Designing a minibinder against riboflavin kinase

The target is riboflavin kinase from Pseudomonadota.

Target sequence: MMTDTTRIELEGHVCPGRGEAAGFTSLEWVIVEFRKALGFIPWPGTFNLRMRGASWDRARRRLRATAGIPIAPRAGFCAAKCFGVHIAGHLTGAVVFPAMPDYPDDKFEIVAPLPIRETLGLQDGDLVNLSLDLATSARRGGLPA

Starting binder: SLEKDIDKFIEEFSNIDFKKLSSKEAYKILYKEGEKLKKILDKYNYNIDPILIKSGLIVLLYKAKHAKSKEEFKKSIKEILKIVLEPDEEN

Predicted complex (target, then binder):
């Protein structure tokens, strides 16, 4: 049984990535791991948001304490965890948190089955609403058509 | 056979020049190509999640844009479809 208490409503501002995510997410083993964990083939790269504010501070602590959907480590790459997310009320993807000691506290990296920026016409600085699913079940209907 | 039908799909898909299409035109073609692939899979009783088909074909827009040759693009199509068609390990 799913309840609203397993969802977190957040907002963030679109920001640039580091430019290397497209190469990483195009590696065959990475695609296979995302297919296994999330049930879709990720569009190369990540959609990046800067997260701020008191509501984020509370959510950050909760997300750290929640197991999420695991991504196994591979040679040269750390483990990660994912949470399902609805972007702007309807697009579906997943937030990815690498298990790195110095990963920024205020950054969301999102993978999705389509190019989010282009699909939604978003630019750096734009405000985006998110609905995160904290449930650890991988079985989900409702990825974008 | 399934393999023969998939090989024909790959050959025909590789001839689409996505670099010359607007995004709207490209997504219309991908919808039609997704339906074609689904019909092939249904013929052989493959139960592939439509989201895998759709996302696999969408990522091929990226591959088409970055491919340096038709041969490179065709290789990308084969690789992506292999991942899409991989059986789920759930039972």
């Amino acid at each position: 049984m799913m309840t609203d208490t397993t969802r977190i409503e957040l907002e963030g501002h679109v920001c640039p990535g580091r430019g290397e995510a497209a190469g990483f997410t195009s590696l065959e083993w990475v695609i296979v791991e995302f297919r296994k964990a999330l049930g879709f083939i990720p569009w190369p790269g990540t959609f990046n948001l800067r997260m701020r504010g008191a509501s984020w501070d509370r959510a950050r602590r909760r997300l750290r304490a929640t197991a999420g959907i695991p991504i196994a480590p591979r040679a040269g790459f750390c483990a990660a965890k994912c949470f399902g997310v609805h972007i702007a009320g309807h697009l579906t993807g997943a937030v990815v948190f690498p298990a790195m000691p110095d990963y920024p506290d205020d950054k969301f990296e999102i993978v999705a089955p389509l190019p989010i920026r282009e699909t939604l016409g978003l630019q750096d600085g734009d405000l985006v609403n998110l609905s995160l699913d904290l449930a650890t079940s991988a079985r989900r209907g409702g990825l974008p058509a | 056979s399934l393999e023969k039908d998939i090989d024909k799909f790959i050959e025909e898909f590789s001839n689409i020049d996505f670099k010359k299409l607007s995004s709207k035109e490209a997504y219309k073609i991908l919808y039609k190509e997704g339906e074609k692939l689904k019909k092939i899979l249904d013929k052989y009783n493959y139960n592939i999640d439509p989201i895998l088909i759709k996302s696999g074909l969408i990522v091929l827009l990226y591959k088409a844009k970055h491919a340096k040759s038709k041969e490179e693009f065709k290789k990308s199509i084969k690789e992506i479809l292999k991942i899409v068609l991989e059986p789920d390990e759930e039972n």

Every structure and binding outcome here is computed rather than measured.

1. The starting binder is the first incumbent, or best design so far. Does changing it by Y62N+I80Y+V84H+E86A improve predicted binding? Result: No, it makes it far worse. The variant has no reliable placement on the target. Binder Y62 originally rests against target W43 and P44, and a small polar asparagine may cover those rings poorly, though any of the changes could be responsible.

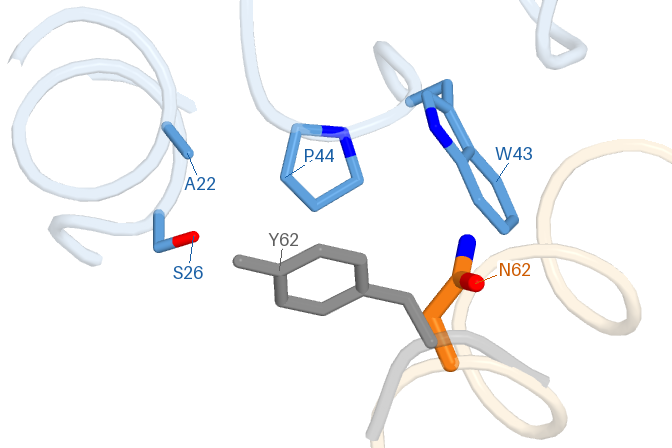
Y62N near target W43 and P44, overlaid on the incumbent's pose, with the old side chain gray, the new one orange and target residues blue. These views use one predicted model apiece and draw its polar contacts as dashes; some don't hold up in repeat predictions, and the text doesn't count them.

2. Is the S55L+V59Y+Y62F+D88F variant predicted to bind less or more avidly than the incumbent? Result: Far less avidly. No dependable complex emerges. Binder S55, which hydrogen-bonds to the backbone of target I41, becomes nonpolar, and binder D88 gives up the charge that pairs with target R35. Neither loss is tested alone.

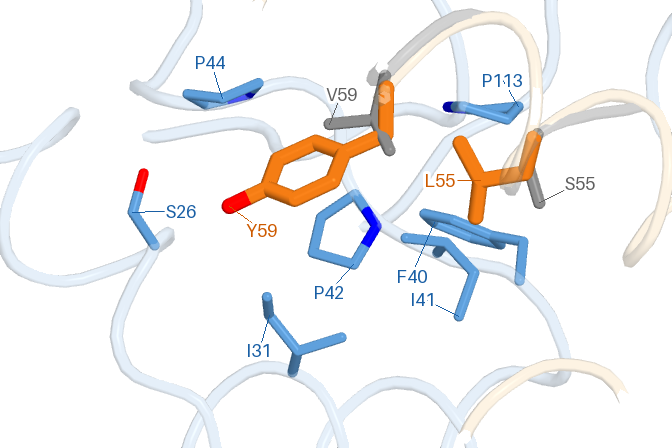
V59Y and S55L near target I31, I41 and P113, overlaid on the incumbent's pose.

3. With I83R+E90L in the binder, would the modelled complex be more or less stable? Result: Much less stable. Its arrangement becomes uncertain. Binder I83, in helix 4, lies against target I31, V32 and R35, so arginine plausibly brings an unwelcome charge to a greasy patch beside another positive residue.

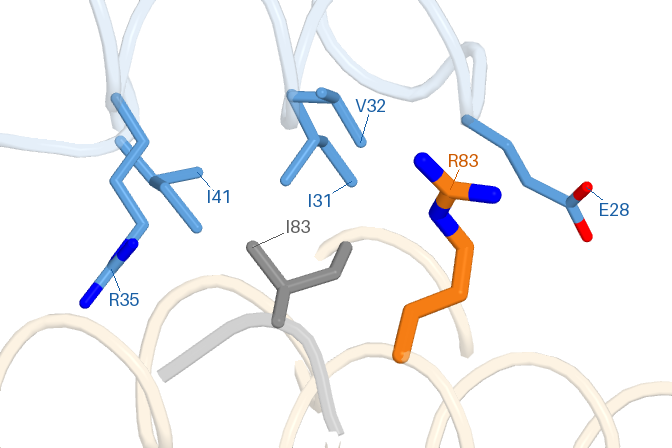
I83R near target I31, V32 and R35.

4. Suppose the binder takes S55M+I58M. Is that a predicted upgrade for binding? Result: No, a steep downgrade. The variant finds no convincing fit. Methionine cannot reproduce the hydroxyl of binder S55, and it is more flexible than binder I58, which sits against target W43 and L114. Either difference may matter.

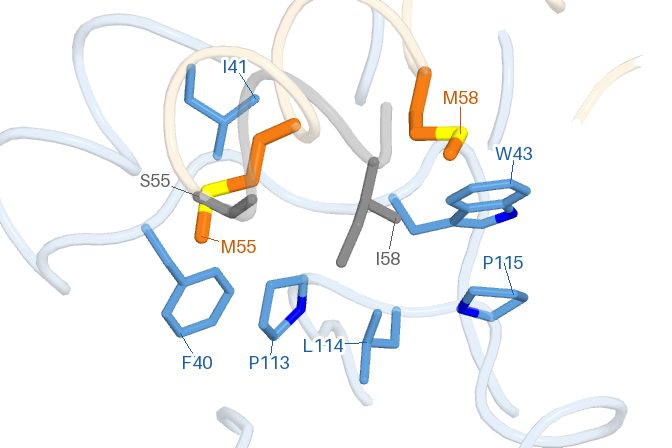
S55M and I58M near target I41, W43 and L114.

5. Does I58M+I83S confer improved recognition of the target in the model? Result: No, recognition worsens greatly. The binder's position is again unresolved. Serine probably leaves target I31 and V32 poorly covered, but I58M also appears in the previous variant and could share the blame.

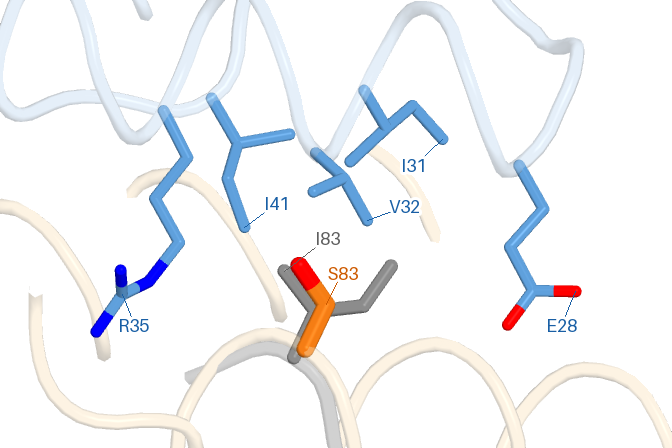
I83S near target I31, V32 and R35.

6. Is I51H+K54V+G56M+E86W expected to make the binder stick better? Result: No, far worse. No trustworthy complex is predicted. Binder I51, K54 and G56 have little or no target contact beforehand, and binder E86 bonds to target R35 through a backbone hydrogen bond, so the contacts offer no clear explanation.

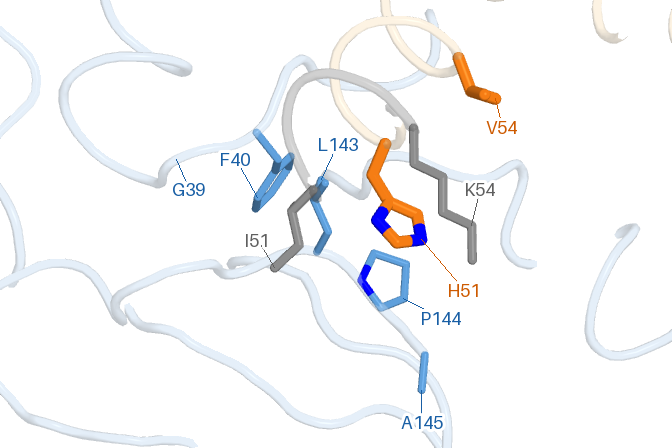
I51H and K54V near target G39, F40 and L143.

7. Does the model have K54L+F73L binding less or more avidly than the incumbent? Result: Far less avidly. The variant lacks a settled position, although neither original residue steadily touches the target. An effect on the binder's own fold is possible, but the contacts cannot say.

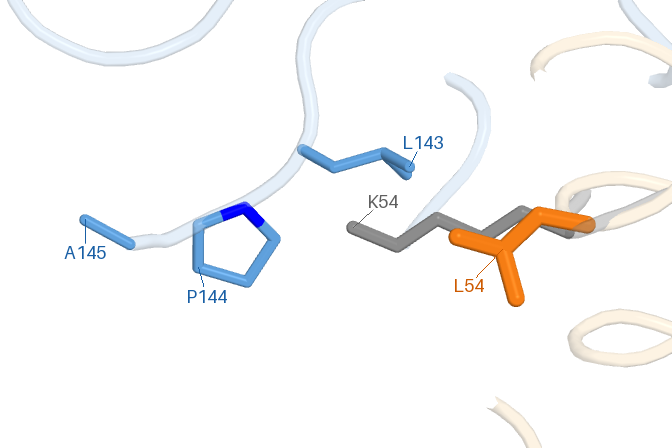
K54L near target L143, P144 and A145.

8. Would L52I+K54W+S55F+I83A make the predicted complex more or less stable? Result: Much less stable. No credible docking remains. In the incumbent, binder L52 nestles against target R35, G39, F40 and I41. Reshaping it, enlarging binder S55 and shortening binder I83 plausibly disturbs several supports at once.

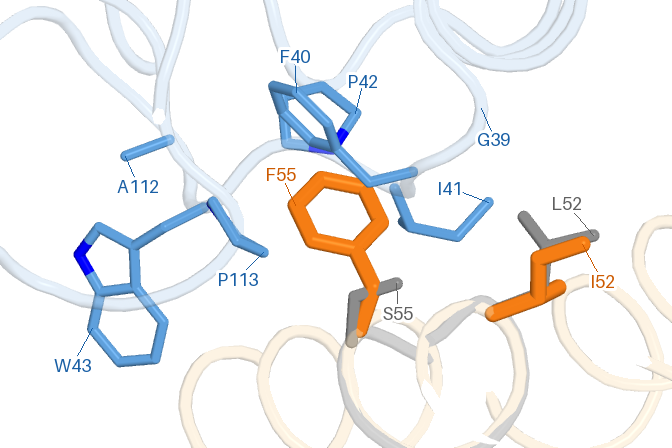
S55F and L52I near target F40, I41 and P113, overlaid on the incumbent's pose.

9. Would swapping in Y62I+E90R be an upgrade for computed binding? Result: No, a large downgrade. The model cannot place the variant with confidence. Binder E90 only grazes target R139, so suspicion falls on losing binder Y62 beside target W43 and P44. Asparagine, phenylalanine and isoleucine have all fared badly there, though never alone.

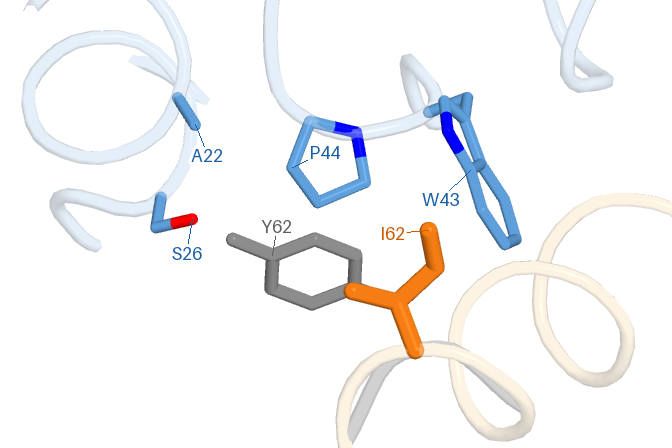
Y62I near target W43 and P44, overlaid on the incumbent's pose.

10. Does L61P+E90I improve predicted recognition? Result: No, recognition worsens sharply. Binder L61 touches target W43, whereas neither new residue holds a steady contact. The binder shifts: its Y27 reaches target L114 and P115, while its L52, I58 and V59 lose target F40, L114 and I41, respectively. Proline probably distorts helix 3.

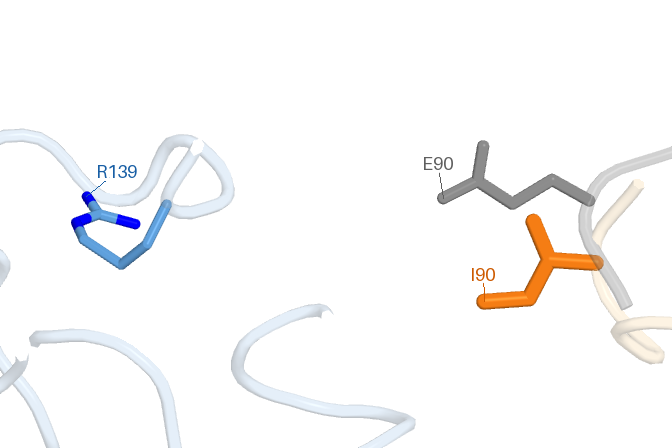
E90I near target R139.

11. Does V59Y+D88A make the binder stick better in the model? Result: Yes, it improves binding, and this variant becomes the incumbent. Binder Y59 keeps valine's contacts with target I41 and P44 and also reaches I31, suggesting that the larger ring fills nonpolar space. Binder A88 forfeits the salt bridge to target R35, which therefore looks dispensable. V59Y also appears in variant 2, whose collapse likely reflects the accompanying changes.

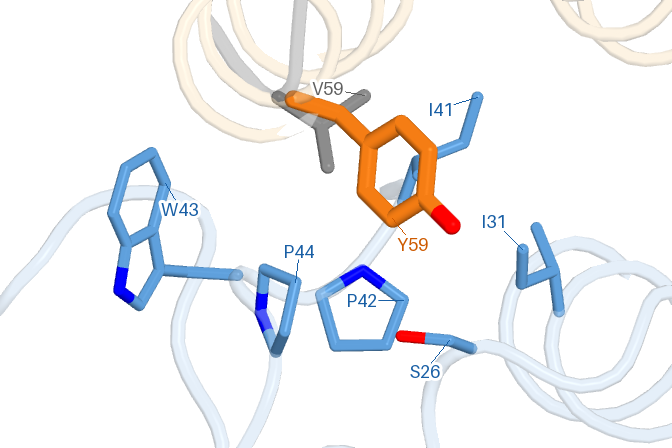
V59Y near target I31, I41 and P44.

12. Is S55E+E86V expected to bind less or more avidly than the new incumbent? Result: Far less avidly. Binder E55 retains the hydrogen bond to target I41 and adds contact with F40 and L143, while binder V86 keeps the backbone bond to target R35. Binder Y62 gains target A22, but binder L52 loses target F40, I83 loses target I41, and V84 loses its bond to target R35. A larger, charged residue at 55 may fit this nonpolar spot badly.

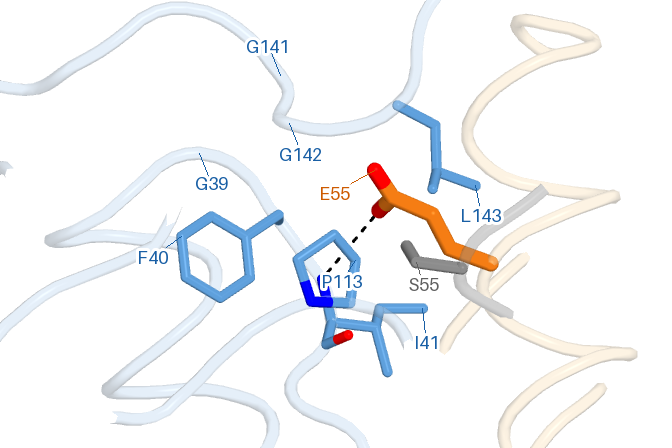
S55E near target F40, I41, P113 and L143.

13. If L52M+E86D went in, would the modelled complex be more or less stable? Result: Less stable. Binder M52 keeps leucine's contacts with target R35, F40 and I41 and adds G39, and binder D86 preserves the backbone bond to target R35. These contacts do not explain the decline.

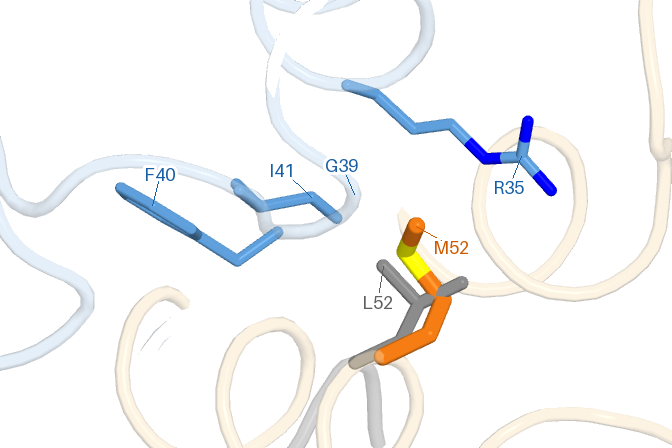
L52M near target R35, G39, F40 and I41.

14. Suppose the binder takes S23F+I58F. Is that a predicted upgrade? Result: Yes, an upgrade, and both changes carry forward. In helix 2, binder position 23 trades a hydrogen bond to target E118 for packing against P115, E118 and T119. Binder F58 keeps target L114 and exchanges W43 for P115. Broad rings around this proline seem to outweigh the losses, which include binder V84's backbone bond to target R35.

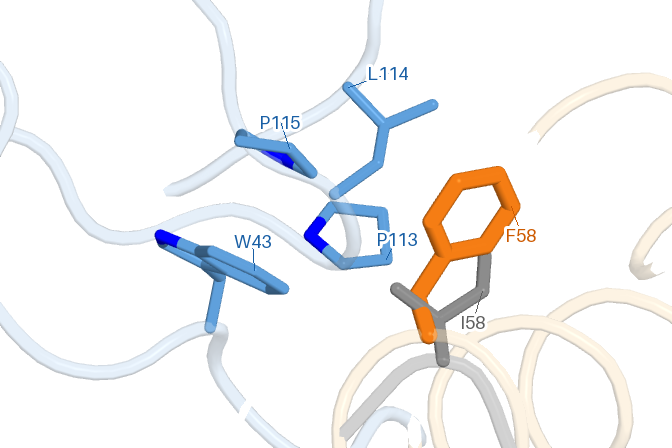
I58F near target W43, L114 and P115.

15. Does G56A+F58L confer improved recognition in the prediction? Result: No, recognition worsens. Binder L58 holds target L114 but no longer reaches P115, and binder F23 loses target T119. Binder A56, like the glycine before it, merely brushes target I41, so the missing ring is the likelier cause.

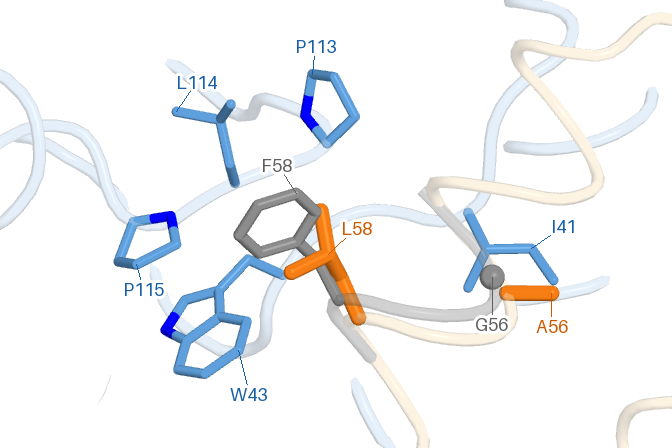
F58L and G56A near target I41, L114 and P115.

16. Does L52I+V84W improve computed binding? Result: No, it makes it far worse. Binder I52 keeps target R35 but loses F40 and I41, while binder W84 now leans on I41. Binder D49 and I51 engage target R140, but binder F58 loses target P115, and binder I83 and E86 lose their backbone bonds to target R35. Isoleucine's different branching or tryptophan's bulk may unseat the interface.

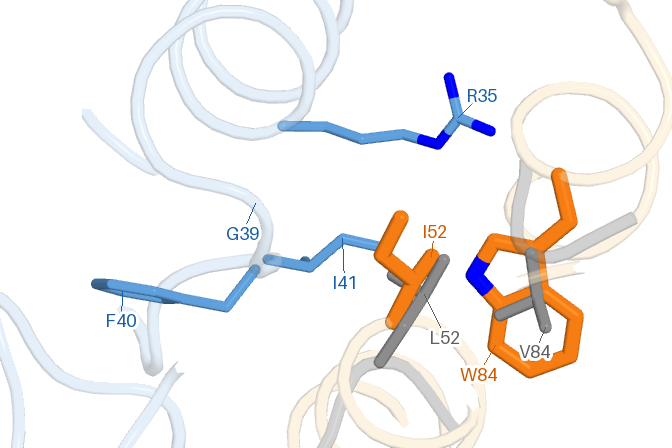
L52I and V84W near target R35, F40 and I41.

17. Is F23Y+Y27R+G56A+E86M predicted to bind less or more avidly than the incumbent? Result: More avidly, and all these changes are kept. Binder Y23 preserves the ring's packing and adds a hydrogen bond to target T119. Binder M86 gains contact with target V32 while retaining the backbone bond to R35, and binder V84 recovers its own bond to R35. Binder R27 and A56 only skim the target. The new hydroxyl and methionine are plausible contributors, though neither is isolated.

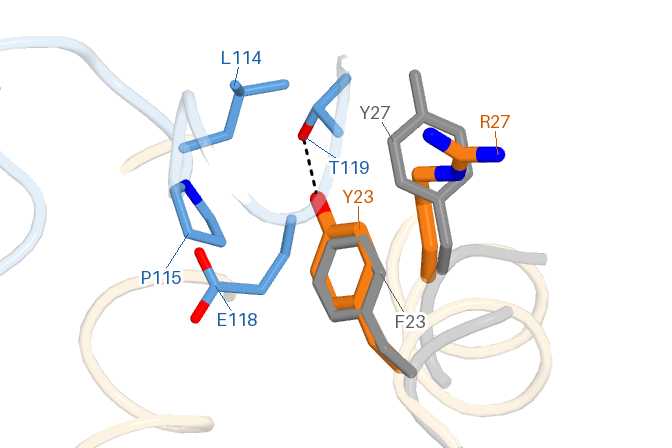
F23Y and Y27R near target L114, P115, E118 and T119.

This last variant is the best overall, with a confidently modelled interface and far better predicted binding than the start. It carries S23Y+Y27R+G56A+I58F+V59Y+E86M+D88A.

Final binder: SLEKDIDKFIEEFSNIDFKKLSYKEARKILYKEGEKLKKILDKYNYNIDPILIKSALFYLLYKAKHAKSKEEFKKSIKEILKIVLMPAEEN

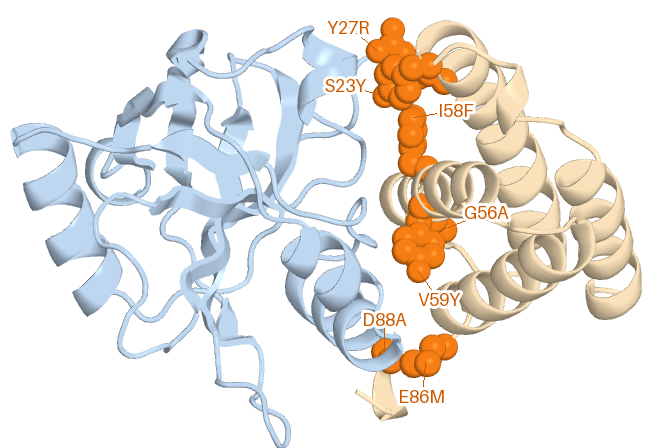
The final complex, with the target pale blue, the binder pale orange and side chains that differ from the start as orange spheres.

The predictions favor broad nonpolar and aromatic coverage of this target, supported by hydrogen bonds to its backbone. On binder helix 3, they favor L52 against target F40 and I41, a small S55 bonding to I41, and Y59 spanning target I31, I41 and P44. Binder L61 and Y62 cover target W43. Rings at binder 23 and 58 suit target P115, with tyrosine at 23 also bonding to T119. The unchanged binder Y31 lies along target L143, P144 and A145.

Around target V32 and R35, the predictions favor hydrophobic binder I83 and M86, with backbone hydrogen bonds linking binder 83, 84 and 86 to R35. A salt bridge from binder 88 appears unnecessary.

They disfavor larger residues at binder 55, small or charged ones at 83, leucine in place of the ring at 58, proline within helix 3, and the replacements tried for L52 and Y62. Because every variant combines changes, these preferences remain inferences.